# Fitting a minibinder to the surface of AhpD

The surface covered here belongs to AhpD, an alkyl hydroperoxide reductase from Corynebacterium. It combines a long, exposed loop with neighboring helices, and a helical minibinder of 71 residues lies across both.

Target sequence: MENPKLRDLKQRIPHYAKSQQRNLEVLLNSSVLTPQQKWGCLLVSAALSKNAYLLKTIDAQSQKFLSDTAKEAALACIATMTLNNCGFRAKHWLGTDFEDVRFGLRNTVDLKPGISQADYEVWAIAASAINGCEQCIQAHSQTGQDEGLKIEQLWEAVKIASVISSLAQILHVHEVIDN

Starting binder: DDERTLRRIQRLAMSGAADAALDGDEEALAREDELPPEIRAFLRFARRTGPVVSGRPAARRAFEAFLEARQ

All structures and outcomes below come from computation, and no affinity has been measured. Each mutant is built on and compared with the template, meaning the best design so far. Residues belong to the binder unless identified as the target's.

## The first helix and its neighbors

What do R4->S and A28->I do together? R4 rests against target D146 and hydrogen-bonds to its backbone, while A28 grazes target T108 and L111.

Result: The pair is predicted to be strongly deleterious, and no reliable complex emerges. Serine may be too short to reach the target, or isoleucine may fit poorly; this mutant cannot separate the two.

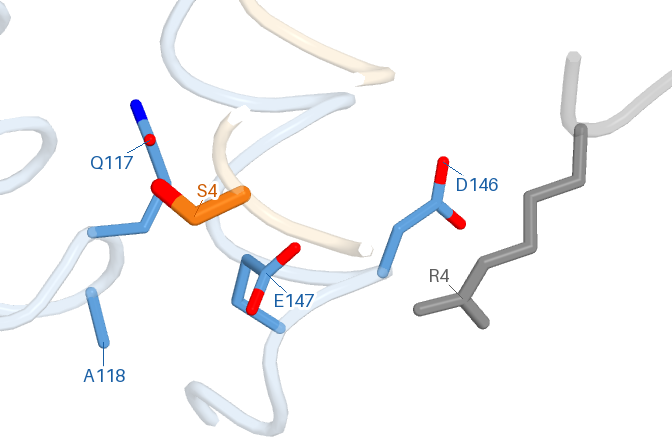
R4->S overlaid on the template's pose near target D146 and E147, with the old side chain gray, the new one orange and target residues blue. These views use one predicted model apiece and draw its polar contacts as dashes; only those that persist from model to model count as bonds in the text.

How do M14->L and L35->F fare? M14 lies against target F88, Q135 and C136, and L35 against target L111 and K112.

Result: The prediction is strongly deleterious. L14 loses target C136, and F35 loses its contact with target K112. Branched leucine may lack methionine's flexible reach, though either substitution could be responsible.

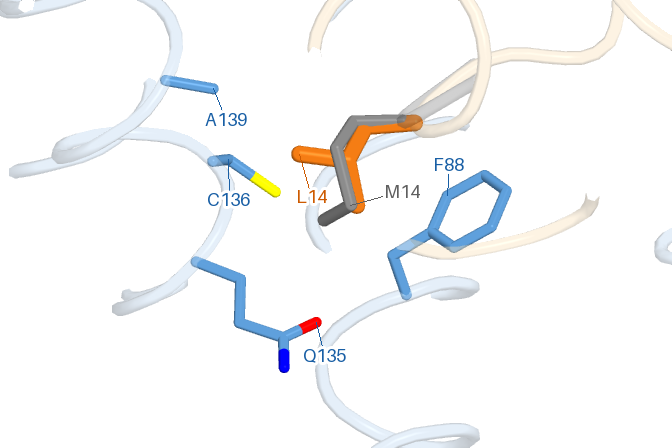
M14->L beside target F88, Q135 and C136.

## Along the target's long loop

What happens with D19->E? The aspartate forms a salt bridge with target R102 and a hydrogen bond to the backbone of target G104.

Result: This substitution is predicted to be beneficial, and it enters the template. E19 keeps both interactions, and also touches target F103 and hydrogen-bonds to its backbone. The extra methylene probably lets the same charge reach further along the loop.

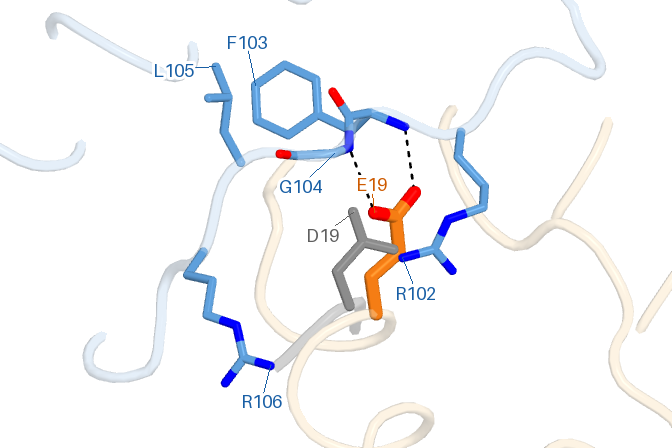
D19->E beside target R102, F103 and G104.

## Facing the target's helices

What about R11->M with L12->A? R11 forms salt bridges with target D110 and E121 and lies against target A139, H140 and T143. L12 touches target L111.

Result: A strongly deleterious effect is predicted, with no dependable binding pose. Methionine cannot pair with the acids and alanine offers less hydrophobic surface, so both losses may matter.

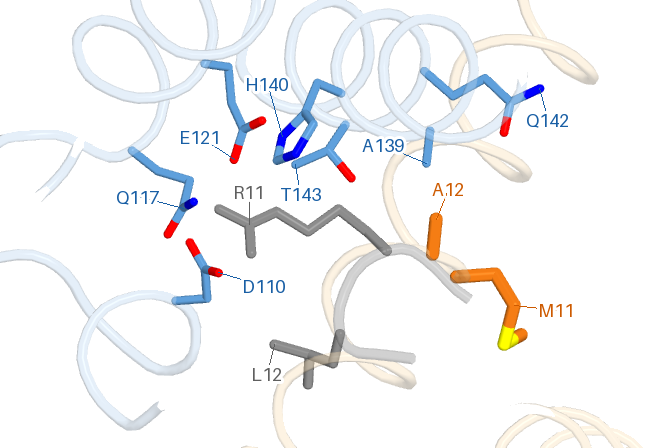
R11->M and L12->A overlaid on the template's pose near target D110, E121 and H140.

What does R56->Y change? This arginine, on the fifth helix, touches target Q135 and hydrogen-bonds to target Q138.

Result: On its own, the substitution is predicted to be strongly deleterious. Y56 rests on target A139 and loses both glutamine contacts. A rigid ring seems a poor replacement for a long, flexible hydrogen-bond donor here.

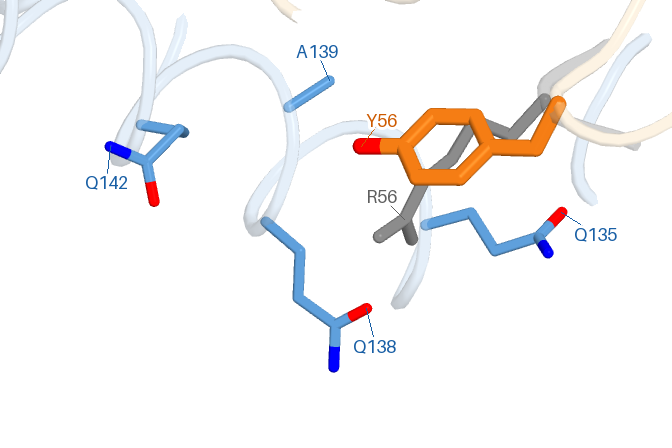
R56->Y beside target Q135, Q138 and A139.

## The two ends of the target's loop

What does A28->I do alone? The alanine, on the third helix, only brushes target T108 and L111.

Result: It is predicted to be strongly deleterious, leaving no convincing pose. Isoleucine branches close to the backbone and may crowd the loop. This substitution could therefore explain the first mutant's outcome without any contribution from R4->S.

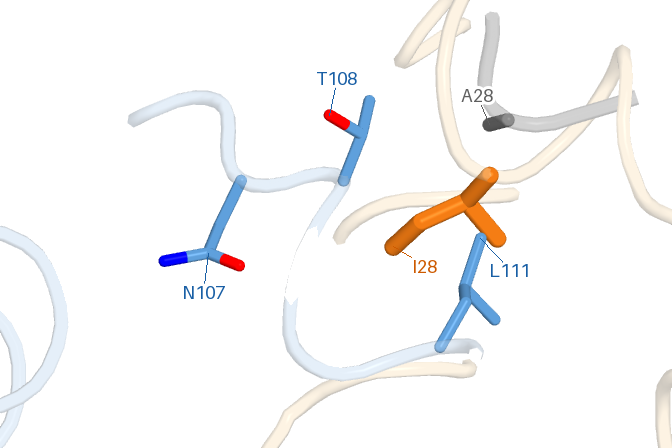
A28->I overlaid on the template's pose near target T108 and L111.

How does the interface respond to E34->Y and S54->W? E34 touches target K112. S54 sits against target R102 and F103, hydrogen-bonding to the latter's backbone.

Result: Together they are predicted to be strongly deleterious, and the binder finds no reliable placement. Tryptophan may be too large for serine's niche, but the loss of an acid beside the target lysine could also contribute.

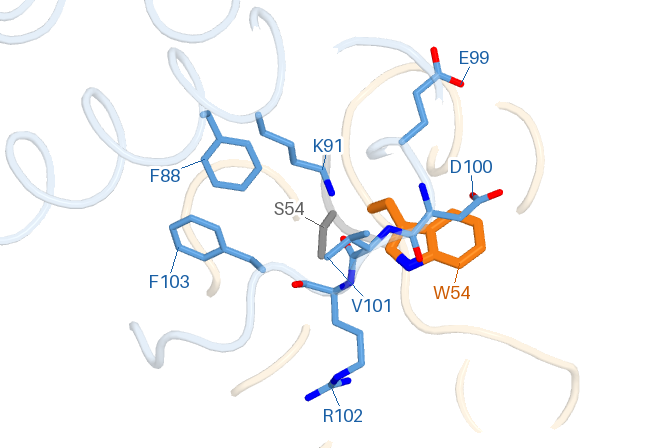
S54->W overlaid on the template's pose near target K91, R102 and F103.

And D25->Q with S54->G? D25 forms a salt bridge with target R106, and S54 again starts from its contacts with target R102 and F103.

Result: The predicted effect is strongly deleterious, again without a trustworthy pose. Glutamine removes a charge, while glycine removes a hydroxyl and may loosen the binder's loop. Neither mutant at position 54 isolates the serine's role.

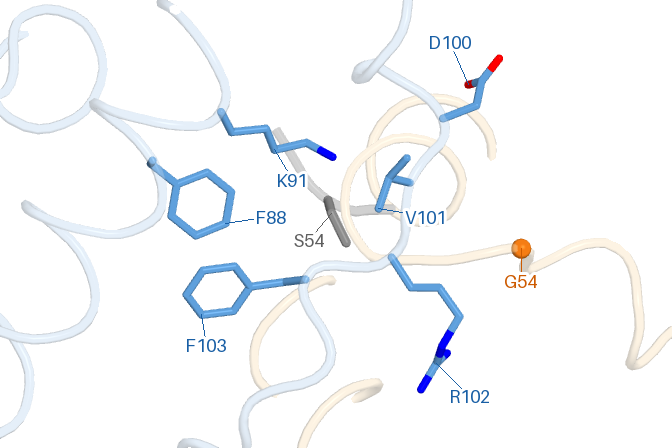
S54->G overlaid on the template's pose near target R102 and F103.

## Around target N107 and T108

What follows from D2->P and A20->S? D2 has no lasting contact with the target, and A20 skims target N107 and T108.

Result: The combination is predicted to be beneficial, so both substitutions carry forward. S20 hydrogen-bonds to the backbone of target N107, plausibly gaining a polar contact with little added bulk. P2 stays off the interface, but proline can suit the start of a helix, so the credit remains unassigned.

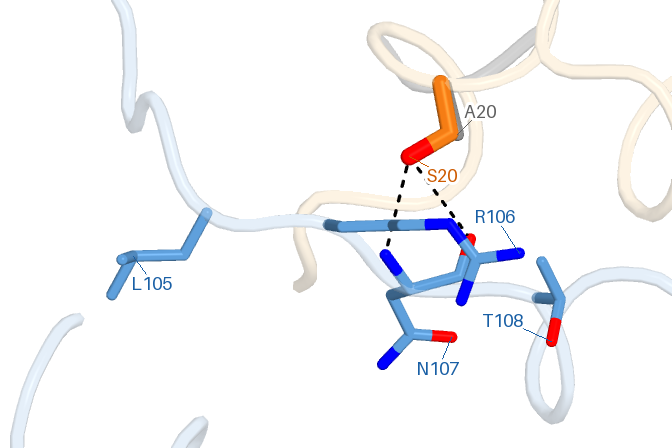
A20->S beside target R106, N107 and T108.

What is the effect of S15->N? The serine sits between the first two helices, against target N107 and D110.

Result: This single change is predicted to be strongly deleterious. N15 makes only glancing contacts with target N84, F88, N107 and V109, while R4 loses target D146 and R7 loses target Q142. The larger side chain may shift the whole first helix.

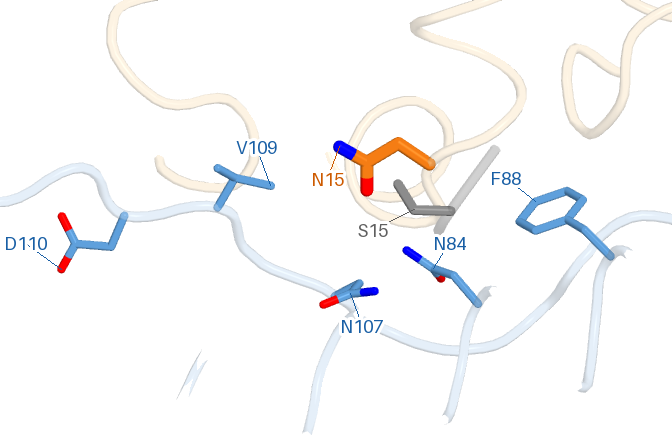
S15->N among target N84, F88, N107, V109 and D110.

How do R8->M and R31->K perform? R8 hydrogen-bonds to target Q117. R31 lies along target T108, L111 and K112, bonding to the backbone of the last.

Result: A beneficial effect is predicted, and both join the template. K31 keeps those contacts and adds a hydrogen bond to the backbone of target T108, while M8 only grazes the target. Lysine's compact tip may fit the loop better, although its contribution is not isolated.

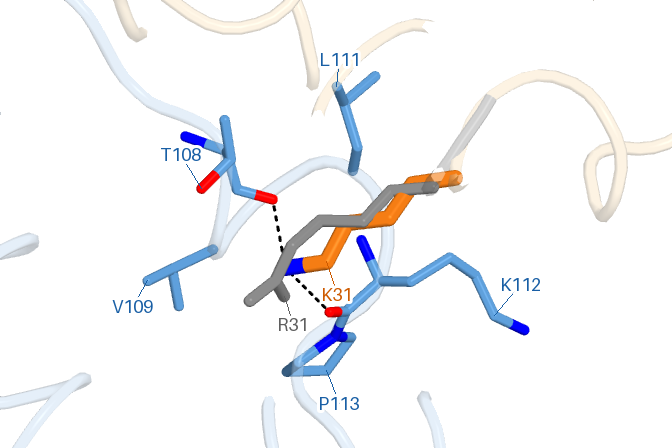
R31->K beside target T108, L111 and K112.

## Charged and nonpolar contacts

What comes of M14->E with D23->A? M14 contacts target F88, Q135 and C136, and D23 forms a salt bridge with target R102.

Result: These substitutions are predicted to be strongly deleterious, and no credible complex forms. One puts a charge beside an aromatic ring and the other removes a charge pair; either could be costly.

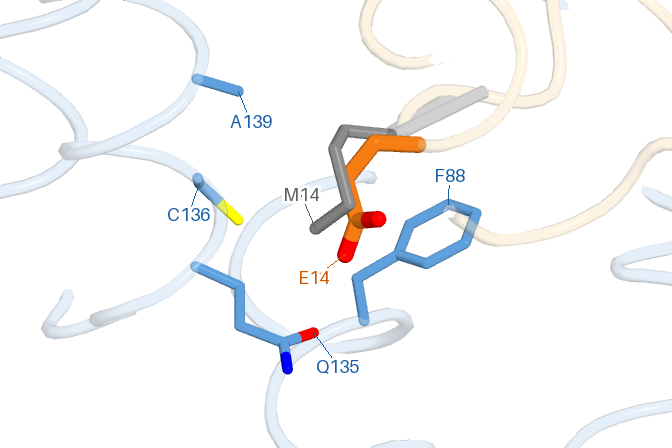
M14->E overlaid on the template's pose near target F88, Q135 and C136.

What about R11->L with A58->K? R11 pairs with target D110 and E121 and touches target H140 and T143. A58 sits at the fringe of target E99 and D100.

Result: The mutant is predicted to be strongly deleterious. K58 gains a salt bridge with target D100, but L11, though still against target H140 and T143, loses both acids. As with methionine here, the missing charge is a likely cause, though neither substitution was tested alone.

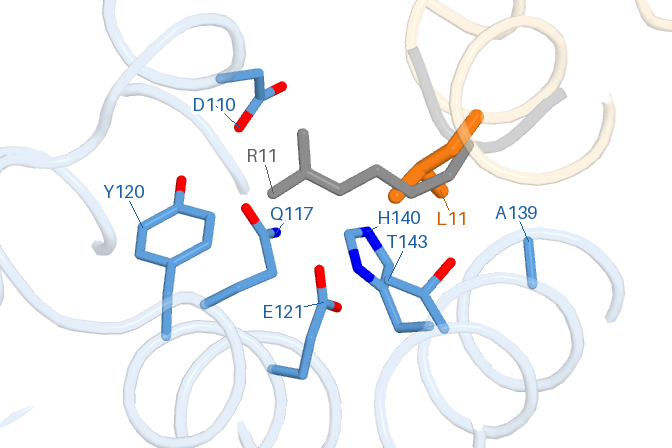
R11->L among target D110, E121, H140 and T143.

## The second and third helices and their surroundings

How do G16->A and A28->E fare? G16 lightly touches target N84, F103, L105 and N107, and A28 brushes target T108 and L111.

Result: The prediction for this pair is strongly deleterious. A16 contacts target N84, F103 and N107, and E28 touches target T108 and hydrogen-bonds to the backbone of target V109. However, R11 loses its hold on target D110, suggesting that added bulk displaces a more valuable interaction.

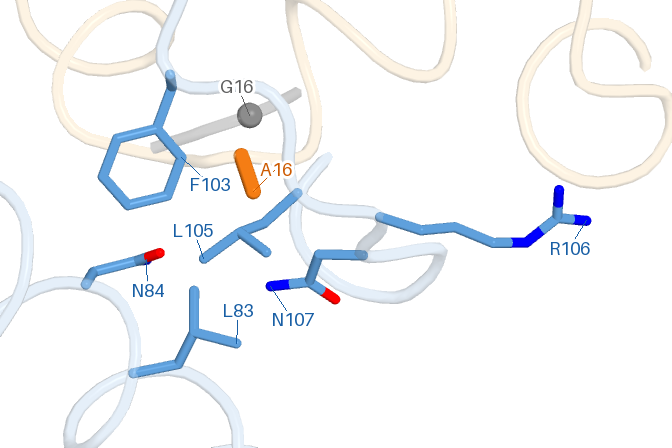
G16->A beside target N84, F103 and N107.

What happens with R4->Y and G16->N? R4 bonds to the backbone of target D146 and pairs with target E147, while G16 lies close to the target's loop.

Result: The two are predicted to be strongly deleterious, with no well-defined pose. Lost charge at position 4 or crowding at position 16 could account for it.

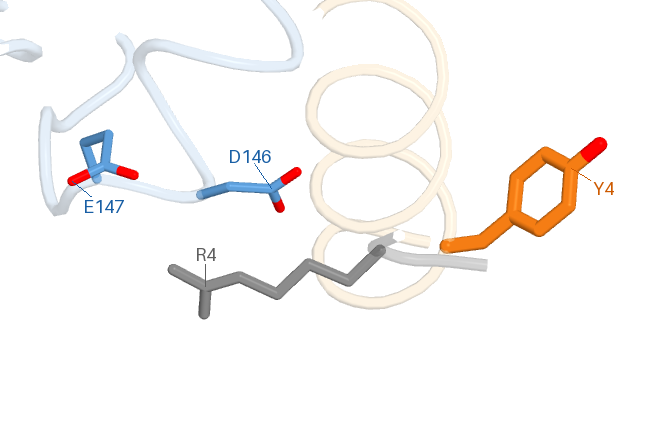
R4->Y overlaid on the template's pose near target D146 and E147.

What do E27->A and R56->H do? E27 hydrogen-bonds to target T108, and R56 to target Q138.

Result: A strongly deleterious outcome is predicted, and the binder has no reliable placement. Alanine cannot keep its side-chain hydrogen bond, and histidine, like tyrosine, may lack arginine's flexible reach. Their separate effects are unknown.

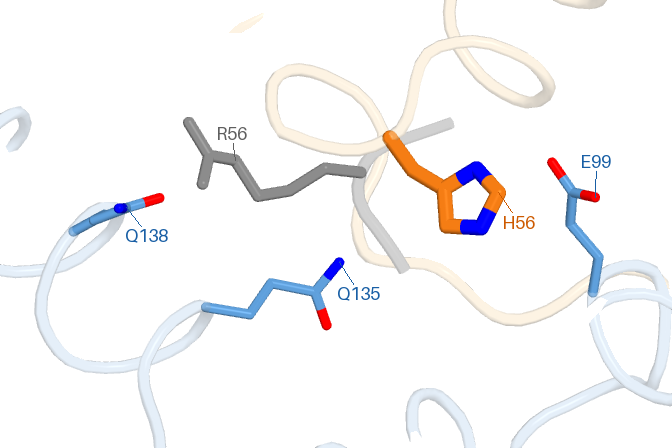
R56->H overlaid on the template's pose near target Q135 and Q138.

## What this target wants

The best design carries D2->P, R8->M, D19->E, A20->S and R31->K. It is predicted to be much better than the start, with a confidently modelled interface.

Final binder: DPERTLRMIQRLAMSGAAESALDGDEEALAKEDELPPEIRAFLRFARRTGPVVSGRPAARRAFEAFLEARQ

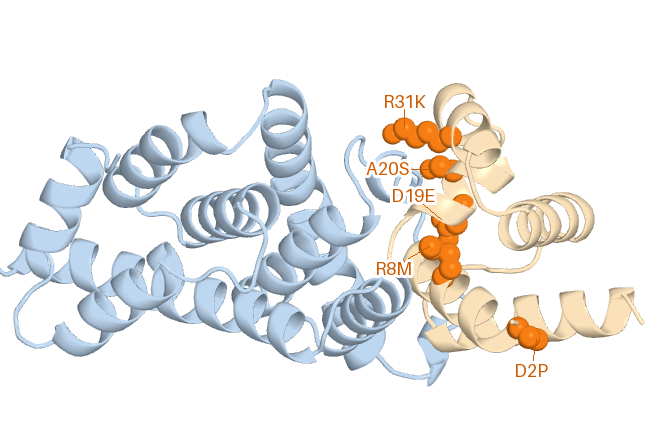
The final complex, with the target pale blue, the binder pale orange and the substituted side chains as orange spheres.

The predictions favor arginines on the first helix facing the target's acids: R11 with target D110 and E121, and R4 and R7 with target D146 and E147. Nonpolar side chains fill in alongside, with M14 on target F88 and C136, and L12 and L35 on target L111.

Along the target's loop, they favor acids at binder positions 19, 23 and 25 opposite target R102 and R106, together with hydrogen bonds to the target backbone from E19, S20, K31 and S54. Single substitutions give the clearest evidence, supporting glutamate at 19, serine at 15, alanine at 28 and arginine at 56.

The predictions disfavor extra bulk at 15 and 28 and a ring at 56. Less certainly, since these changes came in pairs, they argue against enlarging G16, replacing M14 or S54, and removing the charge at 11.